Redesigning a minibinder for the Bifidobacterium UPF0102 protein GSD1FS_0245

Target sequence: MDTQNLNQTGIHADELGTLGVEACKARLLADHLDSHELGRLGEQICHAWLIERHWHVLDRNWHCRFGELDIIALTPHGTIAFIEVKTRRSTLYGLPEEAVHASKQVKIRRSAVQWLMSAGKGIRHIGVRFDVIAVTVDKADVRIHHIPEAF

Starting binder, 92 residues: MEERKRNRLEISDESSGQKIVFFVDDPEDAELILEIMEDDPDAFLDLYSQLNRKKEASVKFKYGGKTYRLTIKDLGSSPNRNEYRFTLKELQ

Computed backbone of the complex, before any changes:
Amino acid sequence: MDTQNLNQTGIHADELGTLGVEACKARLLADHLDSHELGRLGEQICHAWLIERHWHVLDRNWHCRFGELDIIALTPHGTIAFIEVKTRRSTLYGLPEEAVHASKQVKIRRSAVQWLMSAGKGIRHIGVRFDVIAVTVDKADVRIHHIPEAF
Amino acid sequence: MEERKRNRLEISDESSGQKIVFFVDDPEDAELILEIMEDDPDAFLDLYSQLNRKKEASVKFKYGGKTYRLTIKDLGSSPNRNEYRFTLKELQ
Repeated sequence: MDTQNLNQTGIHADELGTLGVEACKARLLADHLDSHELGRLGEQICHAWLIERHWHVLDRNWHCRFGELDIIALTPHGTIAFIEVKTRRSTLYGLPEEAVHASKQVKIRRSAVQWLMSAGKGIRHIGVRFDVIAVTVDKADVRIHHIPEAF
Repeated sequence: MEERKRNRLEISDESSGQKIVFFVDDPEDAELILEIMEDDPDAFLDLYSQLNRKKEASVKFKYGGKTYRLTIKDLGSSPNRNEYRFTLKELQ
């Protein structure tokens, strides 16, 4: 049951929160994943990747009436980054752009304001920024490309 | 409390489980503040950055051909509930 048995990938939401980058890579490369599971694992490897680099992940998959924030994290230098995660499979013809469409940029900024005034209140920081992390899944590898201050 | 009943707005977001309560001097300012928040989120990001180390911060901005000063005062927090006072003043 390679495509219909998510439990054979061995991943629950709370277990994903504890995996390291190499374990997340192994799961991303294992069986045929549907797009939902690919996206979920892509966010998990980004979480692990940030932890390895001494970021503090403040929130994940935060929703409000304006939209969604994929990862909210404090950089080692004290900046809050609102991180959009883009996960995709590699193709023969290369990859689409890593840019975030202008309408989604507005939704992310509106959501960030609401987070800062509510769930993020009282967190000391020296500023905010908006990043992209692109996760590309190939047959043999998982590549992570971090674009700081992408918008 | 009479001020709470007249000049108090509560923004509840069921998706986030968070409440933002803000108090305004004029009830009509509440509607305008919400419109500005949706139209110019960058002005609010700047205002919040100032508030990060203070209890009160201000910013000037333009909206609808007019210039305003928006002042925000942090009134404190409890679990899932955050309180602010907003004062909006049109400048000449």

The target site comprises a helical stretch from R109 to M117, a loop carrying S118, K121 and H125, the strand residues V128 and F130, and a patch from W62 to F66. The binder meets it with two helices and several strands.

All structures here, and all verdicts on whether binding grows, shrinks or holds, are computed rather than measured. Each trial modifies the reference, meaning the best design so far, and is compared with it.

Q: Binder I11, on strand 2, only grazes target R65. What does I11L do?

A: It is predicted to be tolerated, and the reference stays. Leucine rests more fully against R65, apparently too small a difference to matter.

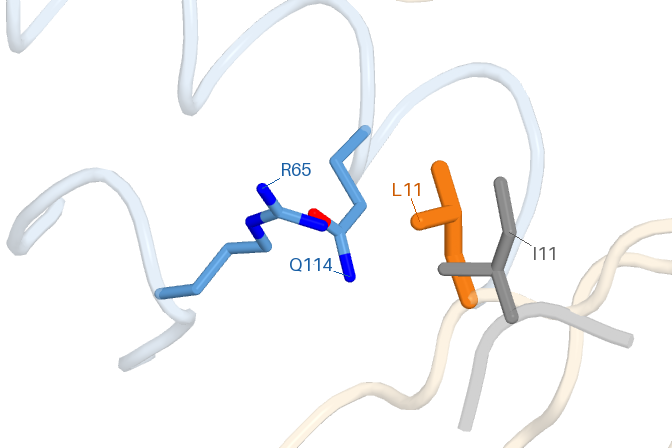
I11L near target R65 and Q114, with the old side chain gray, the new one orange and target residues blue. Only one of the repeated predictions is pictured each time, with dashes for its possible hydrogen bonds; the text goes by what most predictions agree on, which may be fewer bonds.

Q: Binder E2 lies in a loop with no lasting target contact. How does E2M fare?

A: Predicted affinity is about the same. Methionine also finds no steady partner, which probably explains why.

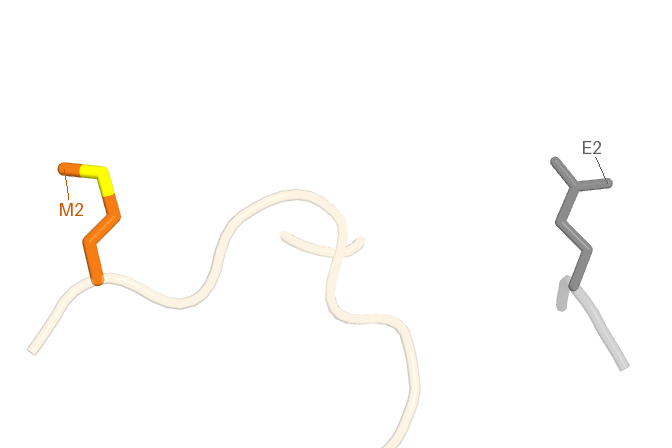
E2M, with the old binder laid onto the new pose and no target residue near enough to draw.

Q: Binder loop residue S15 touches target C64. What follows from S15N?

A: Predicted binding holds level. Asparagine touches and hydrogen-bonds to target H63 instead, seemingly an even trade.

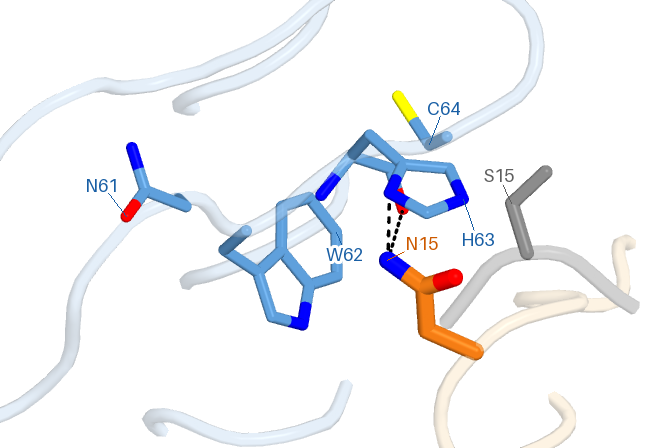
S15N beside target W62, H63 and C64.

Q: Binder P41, in helix 2, lies against target R109 and R110, while binder I72, on strand 5, brushes target M117. What do P41D and I72Y do together?

A: The pair is predicted to bind worse, and no reliable bound arrangement emerges. Aspartate may sacrifice proline's fit, or tyrosine may be too bulky, but the trial cannot separate them.

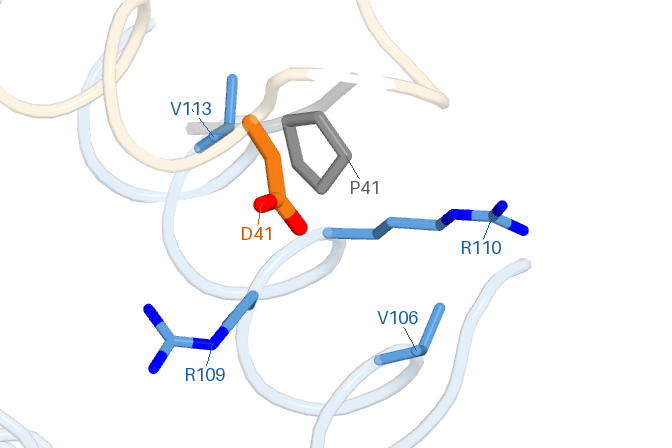
P41D near target R109, R110 and V113.

Q: Binder Y48, in helix 2, contacts target L116, M117 and H125 and hydrogen-bonds to the L116 backbone. How does Y48W compare?

A: The two perform alike in silico. Tryptophan keeps the L116 and M117 packing without the hydrogen bond or H125 contact, suggesting that covering nonpolar surface is the ring's main job.

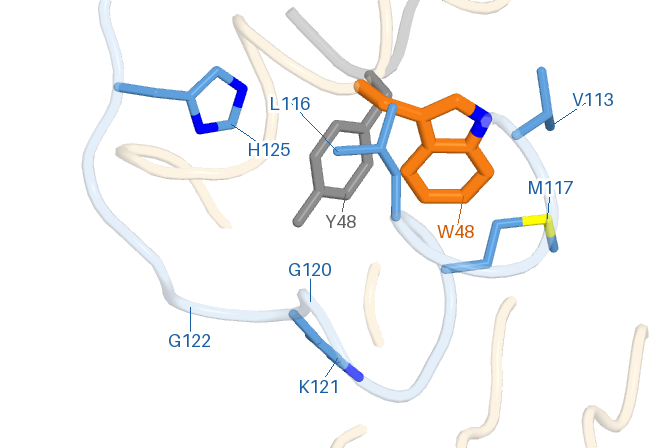
Y48W among target L116, M117 and H125.

Q: Binder D13, on strand 2, touches target C64 and hydrogen-bonds to target Q114 and the R65 backbone. What happens with D13L?

A: Predicted affinity hardly moves. Leucine leans on target W62, and binder S15 gains a hydrogen bond to the target H63 backbone, perhaps offsetting the lost bonds.

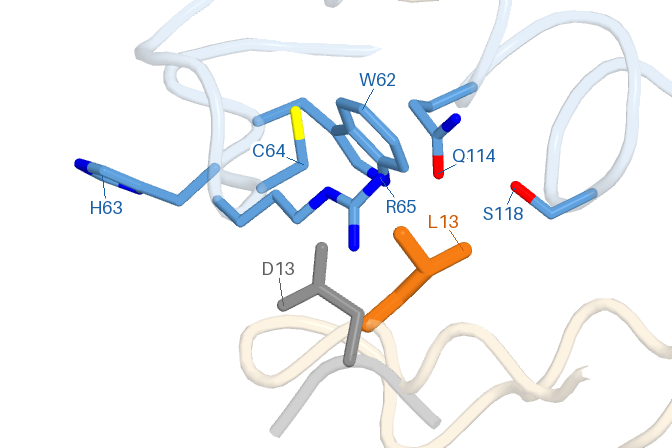
D13L with target W62, C64, R65 and Q114.

Q: Binder I20, on strand 3, meets target M117 and S118. Binder E38, in helix 1, touches target F66 and bonds through its backbone to target R110. What comes of I20V with E38L?

A: Predicted affinity rises, and both replacements enter the reference. V20 keeps the same partners, while L38 keeps its contacts and adds packing against R110. Binder S15 and N82 also gain hydrogen bonds to the target backbone, though these appear in neutral trials too. Leucine plausibly suits the phenyl ring and arginine's hydrocarbon stem, but neither replacement is tested alone.

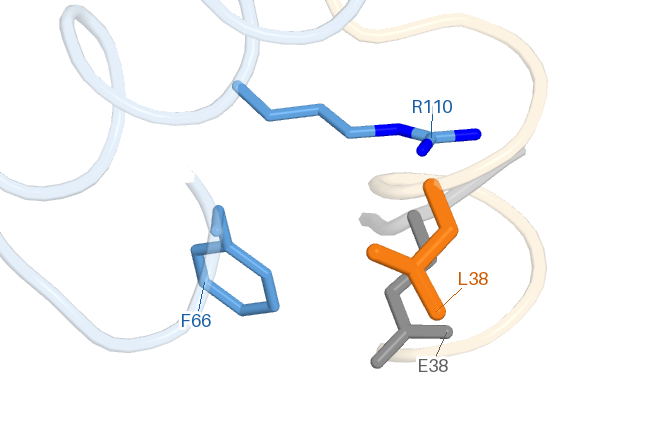
E38L beside target F66 and R110.

Q: Binder V20 now sits against target M117 and S118. What is the effect of V20K?

A: Predicted binding is far weaker, so valine stays. The complex cannot be modelled with confidence; a likely cause is a long, charged side chain in a close-packed spot.

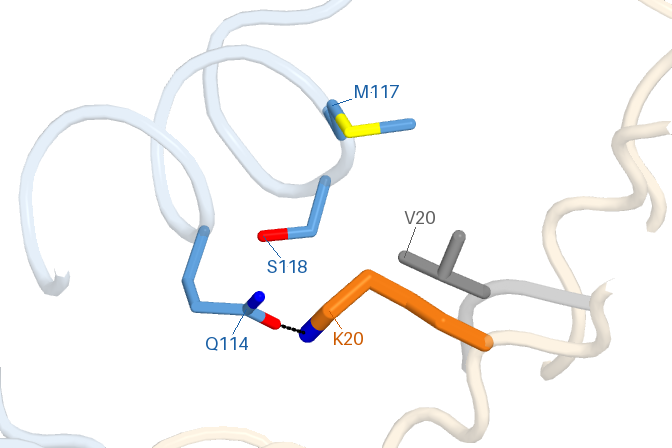
V20K near target Q114, M117 and S118.

Q: Binder L45, in helix 2, contacts target R109, A112, V113 and F130. How does its isomer do in L45I?

A: It outperforms the reference in silico and is carried forward. Isoleucine gives up A112 but adds target L116 and V128. Branching nearer the backbone seems to fit this hydrophobic patch better.

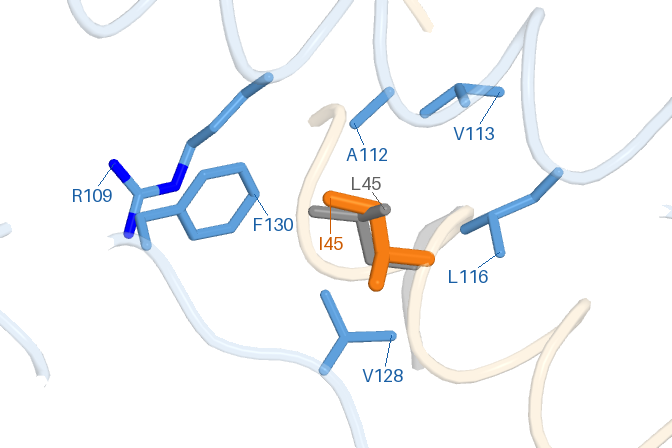
L45I among target V113, L116, V128 and F130.

Q: Binder M37, in helix 1, lies against target F66, R110 and V113. What does M37L bring?

A: Predicted affinity falls, and methionine stays. Leucine holds F66 and V113 but loses R110, suggesting that the longer, flexible chain spans the three better.

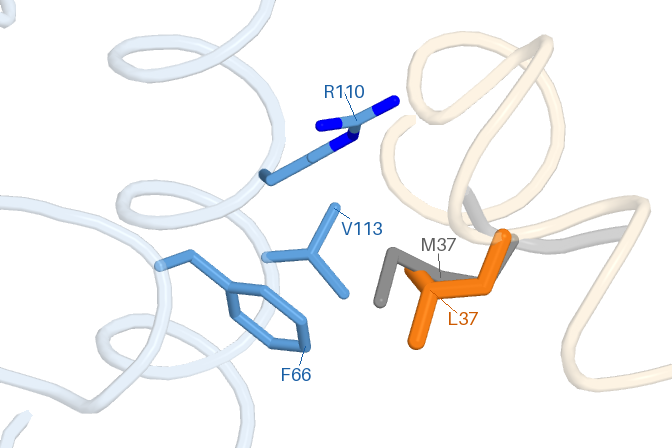
M37L with target F66, R110 and V113.

Q: Binder E83, on strand 6, scarcely reaches target K121. What happens when E83Q removes its charge?

A: The replacement is predicted to be tolerated, without displacing the reference. Glutamine is equally peripheral, so the charge probably contributes little.

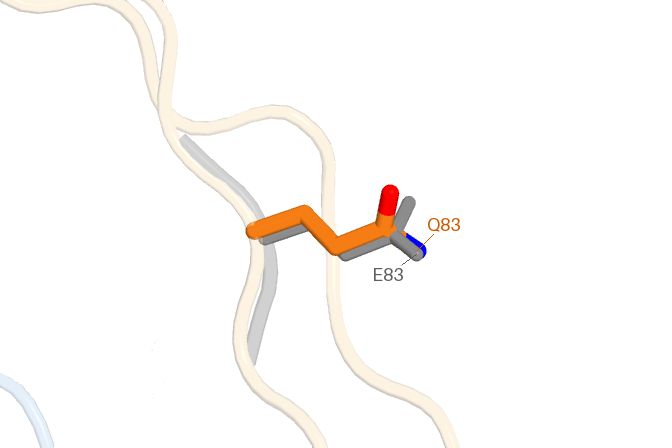
E83Q, with no target residue close enough to show.

Q: Binder N82, on strand 6, hydrogen-bonds to the backbone of target M117 and S118 and touches K121. How does N82W fare?

A: Predicted binding is essentially unchanged. Tryptophan loses the M117 bond, keeps the S118 bond and lies against S118 and K121, so its broader surface may compensate.

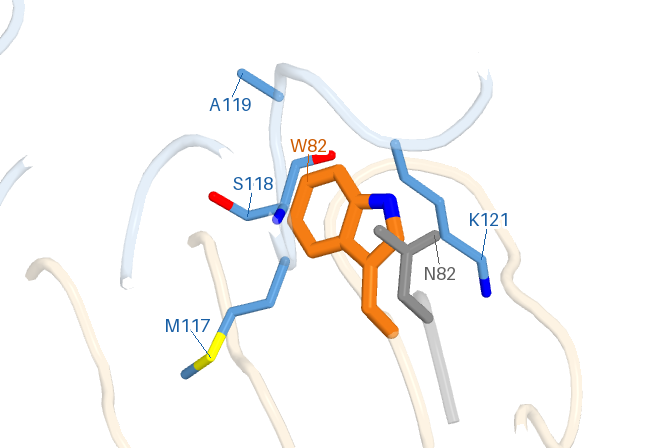
N82W beside target M117, S118 and K121.

Q: In the reference, binder S77 on strand 5 hydrogen-bonds to target K121. What does S77D do?

A: Predicted affinity stays about level. Despite its opposite charge, aspartate makes no lasting contact, and K121 trades a bond to the backbone of binder G76 for one to that of binder R81. The flexible lysine appears able to change partners cheaply.

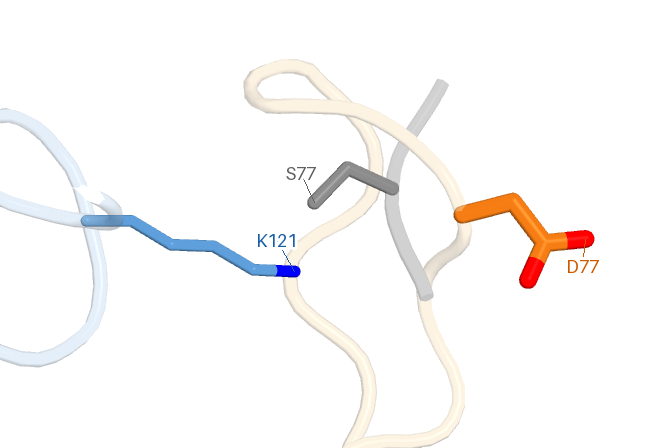
S77D near target K121.

Q: Binder N52, in helix 2, touches target H125 and hydrogen-bonds to its backbone. What results from N52K?

A: It is predicted to be severely damaging. Lysine still touches H125 but loses the hydrogen bond. That loss, perhaps with repulsion from nearby target R124, could explain the drop.

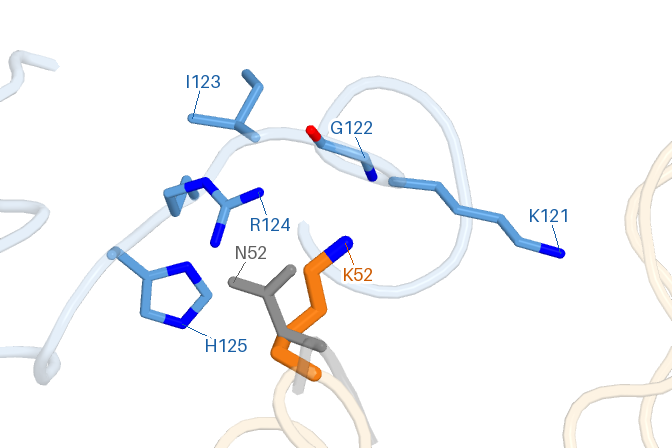
N52K beside target R124 and H125.

Q: Binder V20 still contacts target M117 and S118. How does V20H compare?

A: It underperforms in silico. Histidine keeps S118 but loses M117. Taken with the lysine result, this suggests a preference for compact, nonpolar side chains.

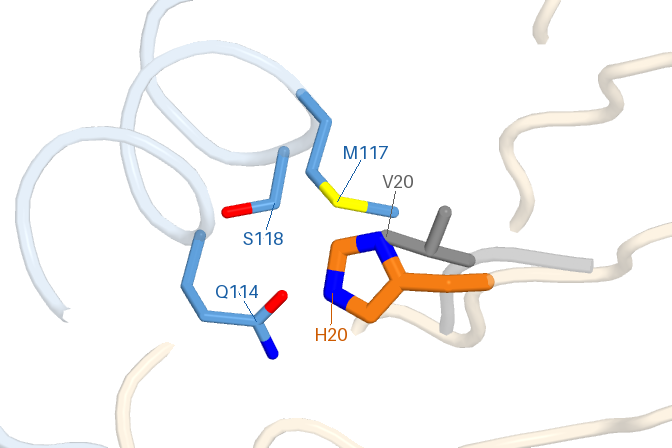
V20H near target Q114, M117 and S118.

Q: Binder L34, in helix 1, rests on target F66. What follows from L34E?

A: There is little change in predicted binding, and leucine stays. Glutamate exchanges the F66 contact for a salt bridge with target R65, apparently of similar worth.

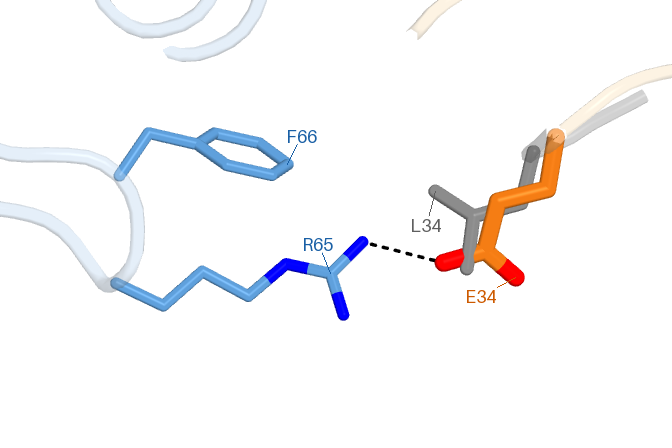
L34E with target R65 and F66.

Q: In helix 2, binder D42 forms a salt bridge with target R109, and binder I45 contacts target R109, V113, L116, V128 and F130. What do D42N and I45Q do together?

A: The design is predicted to bind far worse, with no trustworthy placement on the target. One replacement removes a charge and the other offers a polar amide to a hydrophobic patch; either or both could be responsible.

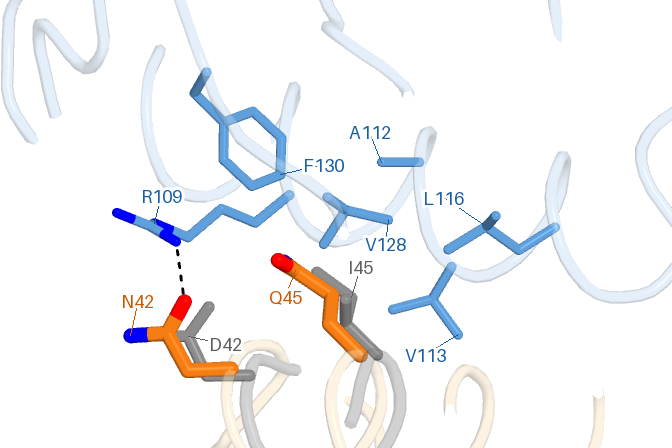
I45Q and D42N near target R109, V113, L116, V128 and F130.

Q: Binder N52 retains its contact with target H125 and its bond to that residue's backbone. What results from N52S?

A: Predicted binding is stronger, and this becomes the reference. Serine hydrogen-bonds to both the backbone and side chain of H125 and touches target R124. Binder S49 and R53 gain H125 contacts, although binder Y48 loses its bond to target L116. A smaller polar residue probably lets the helix settle closer to this loop.

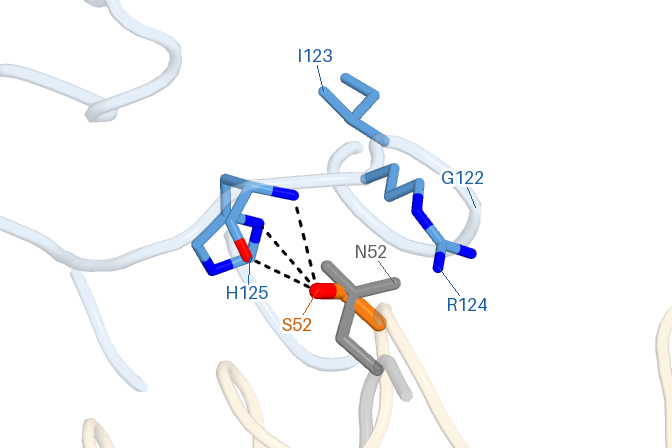
N52S beside target I123, R124 and H125.

The best design carries I20V, E38L, L45I and N52S, and is predicted to bind far better than the start, with a confidently modelled interface.

Final sequence: MEERKRNRLEISDESSGQKVVFFVDDPEDAELILEIMLDDPDAFIDLYSQLSRKKEASVKFKYGGKTYRLTIKDLGSSPNRNEYRFTLKELQ

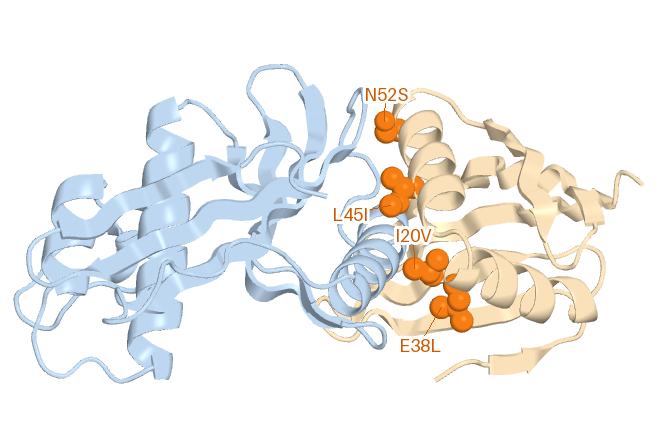
The final complex, with the target pale blue, the binder pale orange and side chains that differ from the start as orange spheres.

The predictions favor a closely fitted nonpolar center: isoleucine at binder position 45 against target V113, L116, V128 and F130, an aromatic ring at 48 over target L116 and M117, and a compact hydrophobic residue at 20. Near target F66 and R110 they favor methionine at 37 and leucine at 38, the latter supported only together with V20.

Around that center, the favored design uses polar contacts: serine at binder position 52 for target H125, and salt bridges from binder D42 and D74 to target R109 and K121, neither tested in isolation. Binder positions 2, 11, 13, 15, 34, 77, 82 and 83 accept the replacements tried without predicted gain. The predictions argue against lysine or histidine at 20, lysine at 52, leucine at 37, and the pairs P41D with I72Y and D42N with I45Q.